Engineer: An arginine stands on one helix of the target, an OmpA-like domain-containing protein from Burkholderiaceae, near the edge of a sheet. A 67-residue minibinder is modelled against that site.

Target: MLRRQHQGNQALVAKVEALSAQLAKQRESLSERIARALAPEAGAAPVGISTKDDRIYISFNSDEGFASGRADLMLMLARQLDRLATVLADTRGKVTVLGHTDDTPGPRDRMESNLALSTARATAVARHLQERGIASDRLSIIGRGVKDPVGDNRTAAGRALNRRVEIILESVPTSQPTSPQQ

Starting binder: MKFTVGNYEIEIESAPADLPEGDEDGRYFFVFIYRPDDPLRSIVVFESPATPAQILEVIRLFIELNQ

Folding the sequences together gives this model.
């Protein structure tokens, strides 16, 4: 009995080891796969990709993805999102899409217009991913307007950095949602 | 608080959210904007205070941009 049980355990261990070795030969990190899928052509602005605390942050420049004041996806961004969706189809974590603007112009109107525009742009990005097969229960859409700058709004270069749509990829959902879902 | 604007459902909540922004303990208003047959819901985050007029203007502009 013990000898037969040890022989069965050894066979299982060997199979697990073979599968693990096969996966290791084919494995590329998720962030590397995303970077390759979103690699810019010569002359195009790069997509910002970074990692922190098991999250991957992807930043798309809004000036190249949307016409001024509009939320319709331009062809270049739509094609980038197609390639991203292909990579994300093999993943299971949450996908949070955040919209951001710079602080220009008209400070009295900035909050309302920037919030609406950033939210609409994030919505368009998320809907495109959904249409390409990303499950809707993975997607969260948040408009931030001017509230989360990454560049100095006093400079043209800083404002350009702030005009972006950000996608945050999490590894695993771990908490109960508090949103008004069924 | 729930109400409708056109064919959109609007829900407003003031509870803190798990956002990428830091752990600020201030009160946030979350305006959920969706159509009942649409699985995607868009969230506008307001910092307190926000007036009803400001909130309605953002909703109107969002709906216009999504037309």
């Amino acid at each position: 009995m013990l000898r037969r049980q040890h022989q069965g355990n050894q066979a299982l261990v060997a199979k697990v080891e073979a599968l693990s070795a096969q996966l290791a030969k084919q494995r590329e990190s998720l962030s590397e796969r995303i970077a390759r899928a979103l690699a810019p052509e010569a002359g195009a602005a790069p997509v910002g990709i970074s990692t922190k605390d098991d999250r991957i942050y992807i930043s798309f420049n809004s000036d190249e993805g949307f016409a001024s004041g509009r939320a319709d996806l331009m062809l270049m961004l739509a094609r980038q999102l197609d390639r991203l969706a292909t990579v994300l189809a093999d993943t299971r974590g949450k996908v949070t899409v955040l919209g951001h603007t710079d602080d220009t112009p008209g400070p009295r109107d900035r909050m309302e217009s920037n919030l609406a525009l950033s939210t609409a742009r994030a919505t368009a990005v998320a809907r495109h991913l959904q249409e390409r097969g990303i499950a809707s229960d993975r997607l969260s859409i948040i408009g931030r307007g001017v509230k989360d700058p990454v560049g100095d709004n006093r400079t043209a270069a800083g404002r350009a950095l702030n005009r972006r749509v950000e996608i945050i990829l999490e590894s695993v959902p771990t908490s109960q949602p508090t949103s008004p879902q069924q | 608080m729930k109400f409708t604007v056109g064919n959109y459902e609007i829900e407003i909540e003031s509870a803190p959210a798990d956002l990428p922004e830091g752990d600020e303990d201030g009160r946030y208003f979350f305006v959920f904007i969706y159509r009942p047959d649409d699985p995607l819901r868009s969230i506008v985050v307001f910092e307190s205070p926000a007036t009803p007029a400001q909130i309605l203007e953002v909703i109107r502009l969002f709906i216009e941009l999504n037309q």

Analyst: Every structure and binding outcome here is computed, not measured. The binder's fourth strand pairs with target Ile141 and Gly143, the preceding loop reaches that arginine, Arg127, and its helix lies along the target's. Swaps are always in the binder, and the partners they touch are the target's. The parent is the best design so far.

Engineer: The first trial changes arginine 41 to asparagine, isoleucine 43 to phenylalanine and valine 45 to methionine. Ile43 pairs with Ile141 and Gly143 and rests on Ile142; the others only graze the target. Does binding improve, suffer or hold?

Analyst: It is predicted to suffer badly, with no reliable pose. Larger side chains may disturb the strand pairing, but no single swap can be blamed.

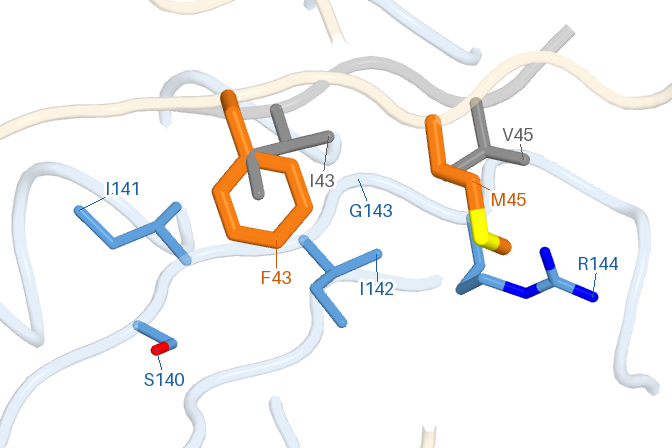
Isoleucine 43 to phenylalanine and valine 45 to methionine near Ile141 to Arg144, with old side chains gray, new ones orange and target residues blue. The close-ups each come from a single predicted structure, whose polar contacts are dashed; a bond that most other predictions lack is treated as absent in the text.

Engineer: Next come leucine 19 to tryptophan, valine 44 to tyrosine and glutamate 47 to tryptophan. Leu19 has no steady partner, Val44 touches Leu115 and Thr119, and Glu47 forms a salt bridge with Lys147. Which way does affinity move?

Analyst: Sharply downward, by prediction, leaving no credible complex. Crowding at position 44 and losing the acid could both contribute.

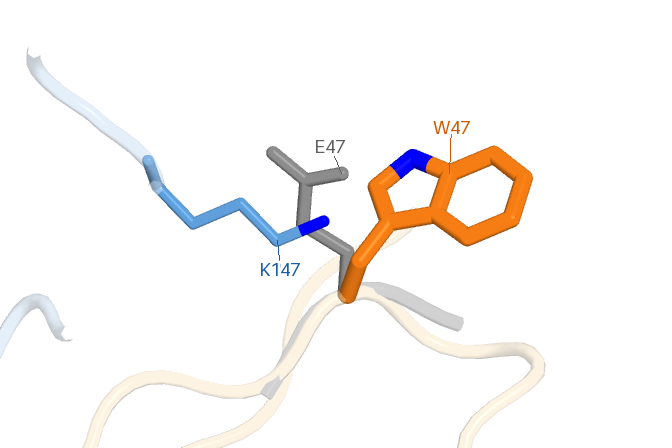
Glutamate 47 to tryptophan beside Lys147, with the variant overlaid on the parent's pose.

Engineer: What is your estimate for leucine 61 to phenylalanine? The helical leucine lies against Glu112 and Ala116.

Analyst: It greatly weakens binding, by this estimate. No dependable pose emerges; perhaps the ring lacks room in this parent.

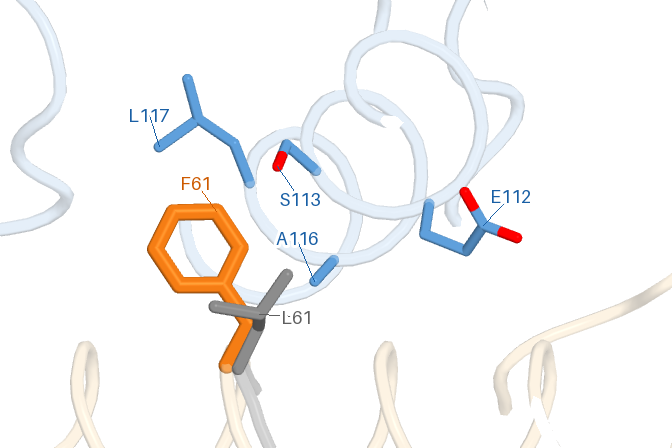
Leucine 61 to phenylalanine near Glu112, Ser113, Ala116 and Leu117.

Engineer: Leu65 covers Ala116, Leu117 and Ala120. Would leucine 65 to isoleucine make the binder better or worse?

Analyst: Worse, in the prediction. The partners are unchanged and don't explain it, though isoleucine's branch near the backbone may suit a helix less well.

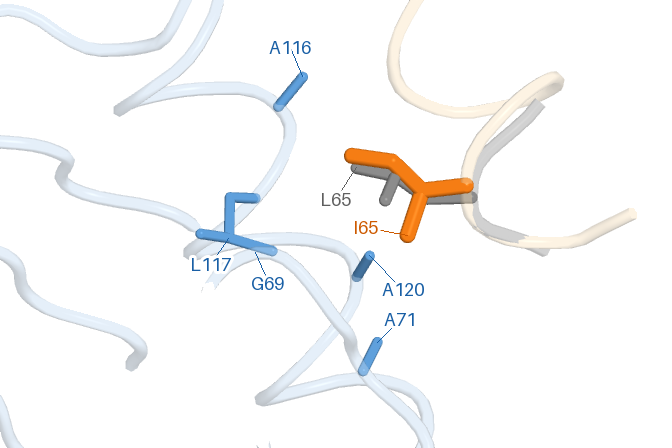
Leucine 65 to isoleucine facing Ala116, Leu117 and Ala120.

Engineer: Take serine 42 to alanine, leucine 65 to phenylalanine and asparagine 66 to valine. Ser42 hydrogen-bonds to Thr123, Leu65 covers that same patch, and Asn66 brushes Ala120 and Thr123. Does binding improve?

Analyst: It likely improves, and this becomes the parent. Ala42 meets Ile141, Phe65 touches Ala116 and Leu117, and Val66 touches Ala120, while binder Gln54 lets go of Glu112. More nonpolar packing plausibly helps, though the credit is shared.

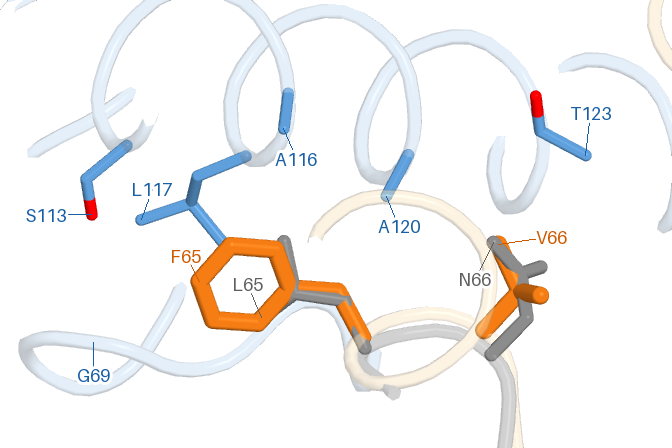
Leucine 65 to phenylalanine and asparagine 66 to valine near Ala116, Leu117, Ala120 and Thr123.

Engineer: Phe62, on the helix, rests on Thr119, Ala120 and Thr123. Where does affinity go with phenylalanine 62 to tyrosine?

Analyst: Upward, as modelled, so Tyr62 joins the parent. It keeps those partners, adds Ala116 and hydrogen-bonds to Thr123. Its hydroxyl probably satisfies a polar group on an otherwise greasy face.

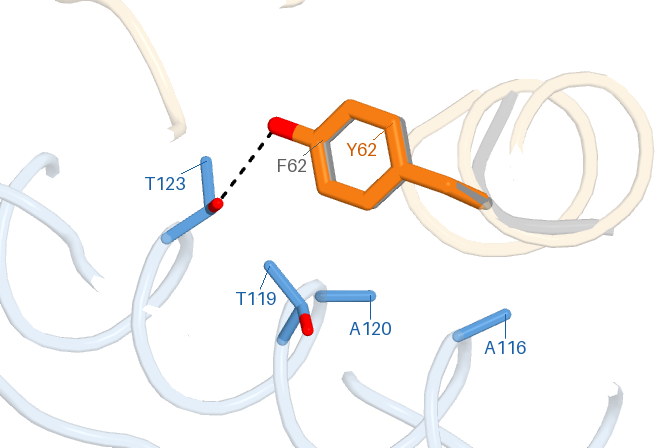
Phenylalanine 62 to tyrosine against Ala116, Thr119, Ala120 and Thr123.

Engineer: Now estimate isoleucine 43 to glutamate, tyrosine 62 to phenylalanine and phenylalanine 65 to leucine. Ile43 pairs with the target strand, Tyr62 bonds to Thr123, and Phe65 covers Ala116, Leu117 and Ala120.

Analyst: Predicted binding weakens greatly. Glu43 keeps the backbone pairing and Leu65 keeps the patch, but Phe62 loses the hydrogen bond and Ala116. That may explain part; glutamate also favors strands less than isoleucine does.

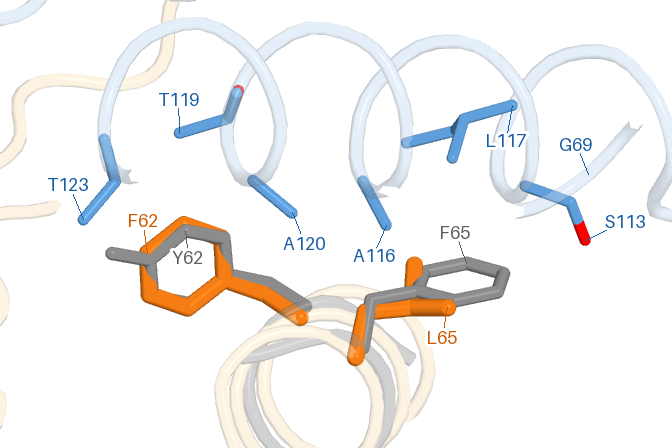
Tyrosine 62 to phenylalanine and phenylalanine 65 to leucine along Ala116, Leu117, Thr119, Ala120 and Thr123.

Engineer: In the loop, Leu40 nestles among Arg127, Gln130, Ser136, Leu139 and Ile141. Would leucine 40 to asparagine be better or worse?

Analyst: Worse, by prediction. Asn40 hydrogen-bonds to Gln130 but gives up the packing, and binder Glu47 loses Lys147. A polar bond seems a poor trade for filling this pocket.

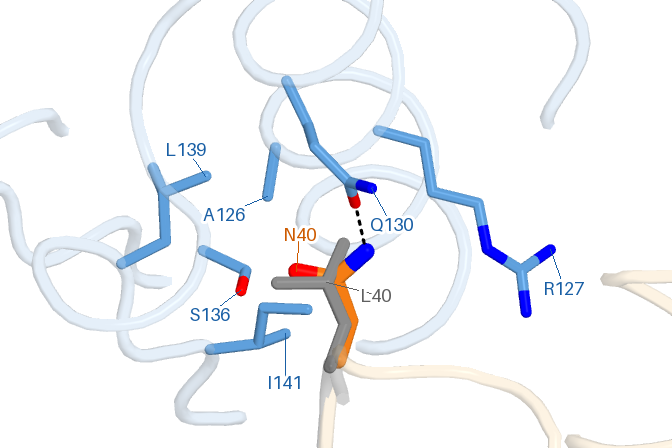
Leucine 40 to asparagine among Arg127, Gln130, Ser136, Leu139 and Ile141.

Engineer: Judge aspartate 38 to glutamate, glutamine 54 to methionine and tyrosine 62 to phenylalanine. Asp38 bridges to Arg127, Gln54 hardly reaches Glu112, and Tyr62 bonds to Thr123.

Analyst: They likely impair binding severely. Glu38 keeps the bridge, Met54 touches Glu112, and binder Leu40 trades Gln130 for Ala126. Phe62 loses Thr123 and Ala116, which makes it a suspect again, though it isn't isolated here.

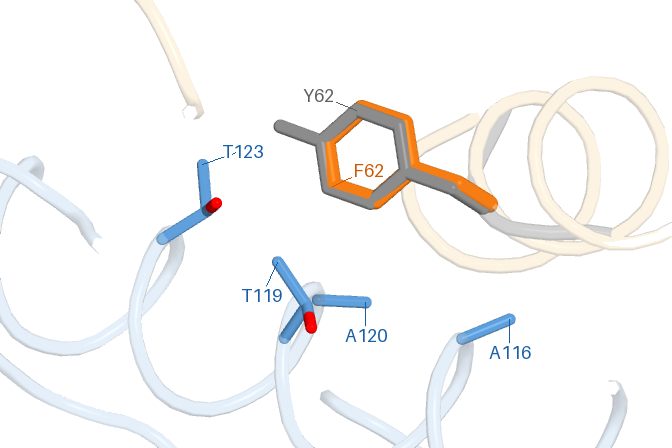
Tyrosine 62 to phenylalanine near Ala116, Thr119, Ala120 and Thr123.

Engineer: Arg41 only skims Ile141. Which way does arginine 41 to glutamate move affinity?

Analyst: Predicted affinity stays about level, and the parent stands. Glu41 is just as peripheral, which probably explains why reversing the charge matters so little.

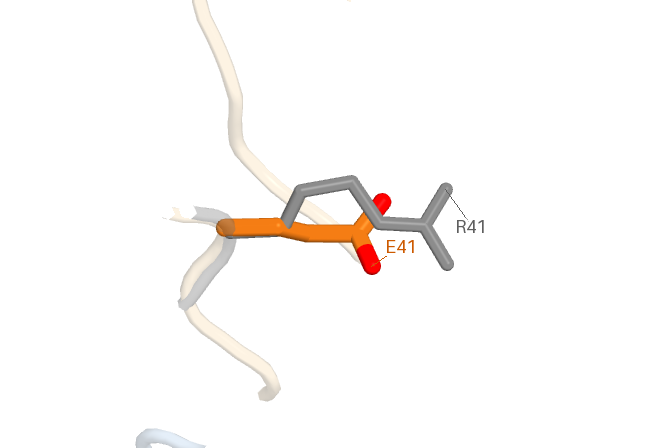
Arginine 41 to glutamate, with no target residue near enough to draw.

Engineer: What about alanine 42 to phenylalanine, phenylalanine 46 to tyrosine and phenylalanine 65 to alanine? Ala42 touches Ile141, Phe46 touches Leu115, and Phe65 covers Ala116, Leu117 and Ala120.

Analyst: They weaken binding drastically, by this estimate, and no trustworthy pose remains. Added bulk on the strand and lost packing on the helix are both plausible causes.

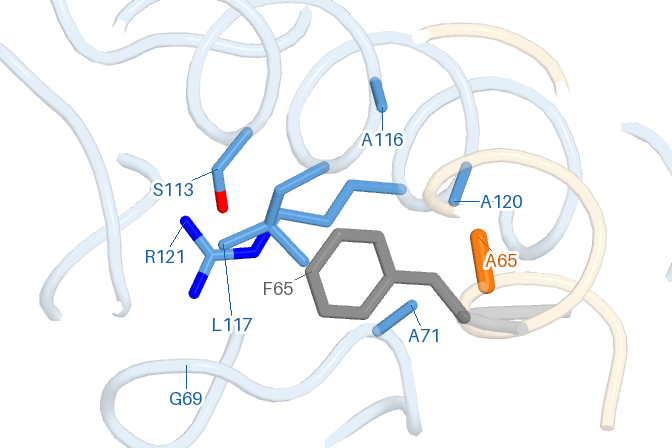
Phenylalanine 65 to alanine near Ala116, Leu117 and Ala120, with the variant overlaid on the parent's pose.

Engineer: Consider glutamate 21 to aspartate, tyrosine 28 to arginine and phenylalanine 65 to leucine. Glu21 has no steady partner, Tyr28 leans on Lys147, and Phe65 covers its usual patch. Better or worse?

Analyst: Neither, in the prediction, so the parent stays. Asp21 and Arg28 make no lasting contact, while Leu65 covers the same patch. Leucine appears adequate there, and Tyr28's contact dispensable.

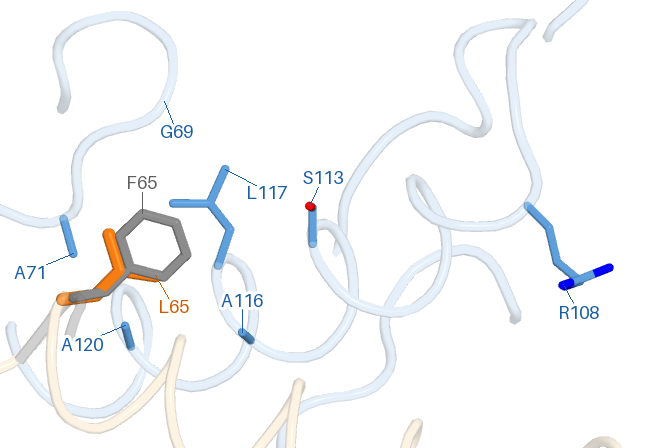
Phenylalanine 65 to leucine near Ala116, Leu117 and Ala120.

Engineer: Leu61 now touches Glu112 and Ser113. Does leucine 61 to phenylalanine improve, impair or maintain binding in this parent?

Analyst: It likely maintains it, and isn't carried forward. The ring keeps both partners and reaches Arg108 and Arg110. This swap fared far worse in the starting design, so the helix may now sit differently, leaving it room.

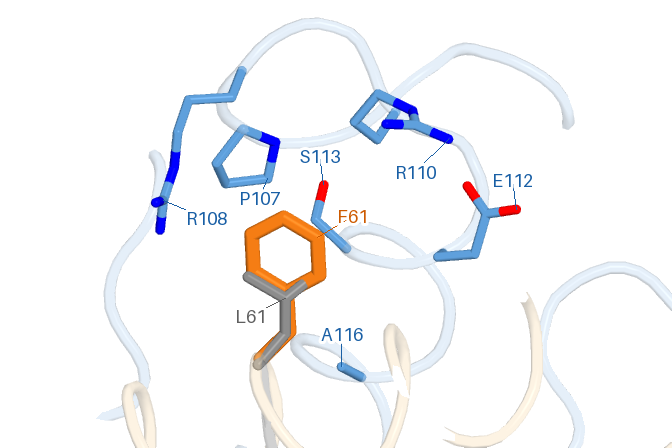
Leucine 61 to phenylalanine near Arg108, Arg110, Glu112 and Ser113.

Engineer: Glu57 bridges to Arg110 and lies against Glu112. Where does glutamate 57 to methionine take affinity?

Analyst: Essentially nowhere, as computed, and the parent remains. Met57 keeps Glu112, but the bridge goes, as does binder Glu47's bridge to Lys147. Water may compete with such charge pairs, limiting their worth.

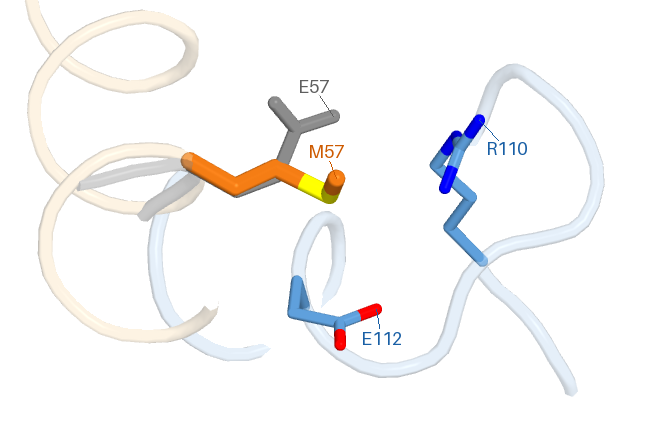
Glutamate 57 to methionine beside Arg110 and Glu112.

Engineer: What is your estimate for leucine 40 to isoleucine, in the pocket between Arg127 and Ile141?

Analyst: It weakens predicted binding. Ile40 keeps Gln130, Ser136, Leu139 and Ile141 but misses Arg127, and binder Glu47 packs less against Lys147. Shape seems to matter here as well as greasiness.

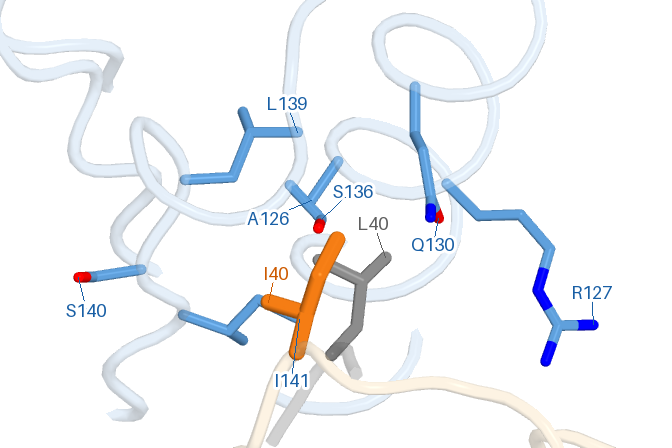
Leucine 40 to isoleucine among Arg127, Gln130, Ser136, Leu139 and Ile141.

Engineer: Glu64 forms a salt bridge with Arg108. Would glutamate 64 to glutamine be better or worse?

Analyst: Neither, by prediction, so the parent holds. Gln64 has no steady partner, suggesting that the bridge adds little.

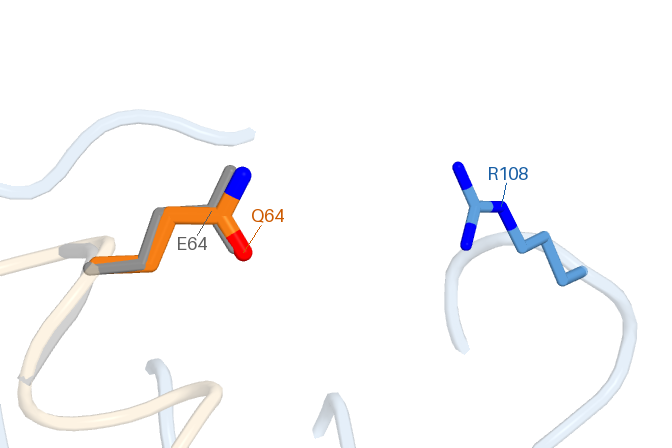
Glutamate 64 to glutamine beside Arg108.

Engineer: Ala42 sits against Ile141. Does alanine 42 to leucine improve, impair or maintain binding?

Analyst: It likely impairs it severely, with no convincing pose. Serine and alanine both fit, whereas variants with leucine or phenylalanine lose the pose, so space is probably tight.

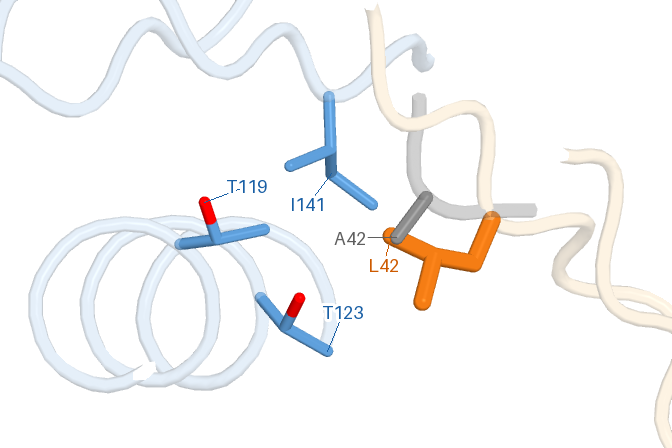
Alanine 42 to leucine near Thr119, Thr123 and Ile141.

Engineer: Which design comes out best?

Analyst: The one with serine 42 to alanine, phenylalanine 62 to tyrosine, leucine 65 to phenylalanine and asparagine 66 to valine. It is predicted to bind far better than the start, with a confidently modelled interface.

Final binder: MKFTVGNYEIEIESAPADLPEGDEDGRYFFVFIYRPDDPLRAIVVFESPATPAQILEVIRLYIEFVQ

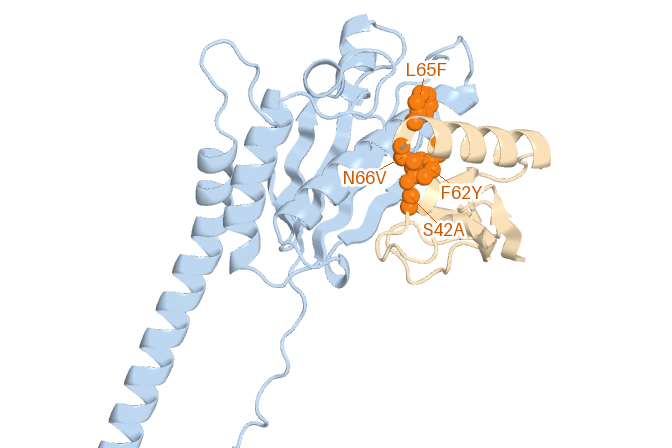
The final complex, with the target pale blue, the binder pale orange and side chains that differ from the start as orange spheres.

Engineer: So what does this target want?

Analyst: The predictions favor a binder strand paired with Ile141 and Gly143, with a small residue at 42 and leucine at 40 filling the pocket beside Arg127. On the binder helix they favor tyrosine at 62, bonded to Thr123, and phenylalanine or leucine at 65 over Ala116, Leu117 and Ala120. Valine at 66 fits too, though it was never changed alone.

The charges at binder positions 41, 57 and 64 look negotiable, and a ring at 61 depends on context. The predictions argue against bulk at 42, asparagine or isoleucine at 40, isoleucine at 65 and dropping the hydroxyl at 62. Enlarging other residues on the pairing strand looks risky, though that evidence comes only from combined swaps.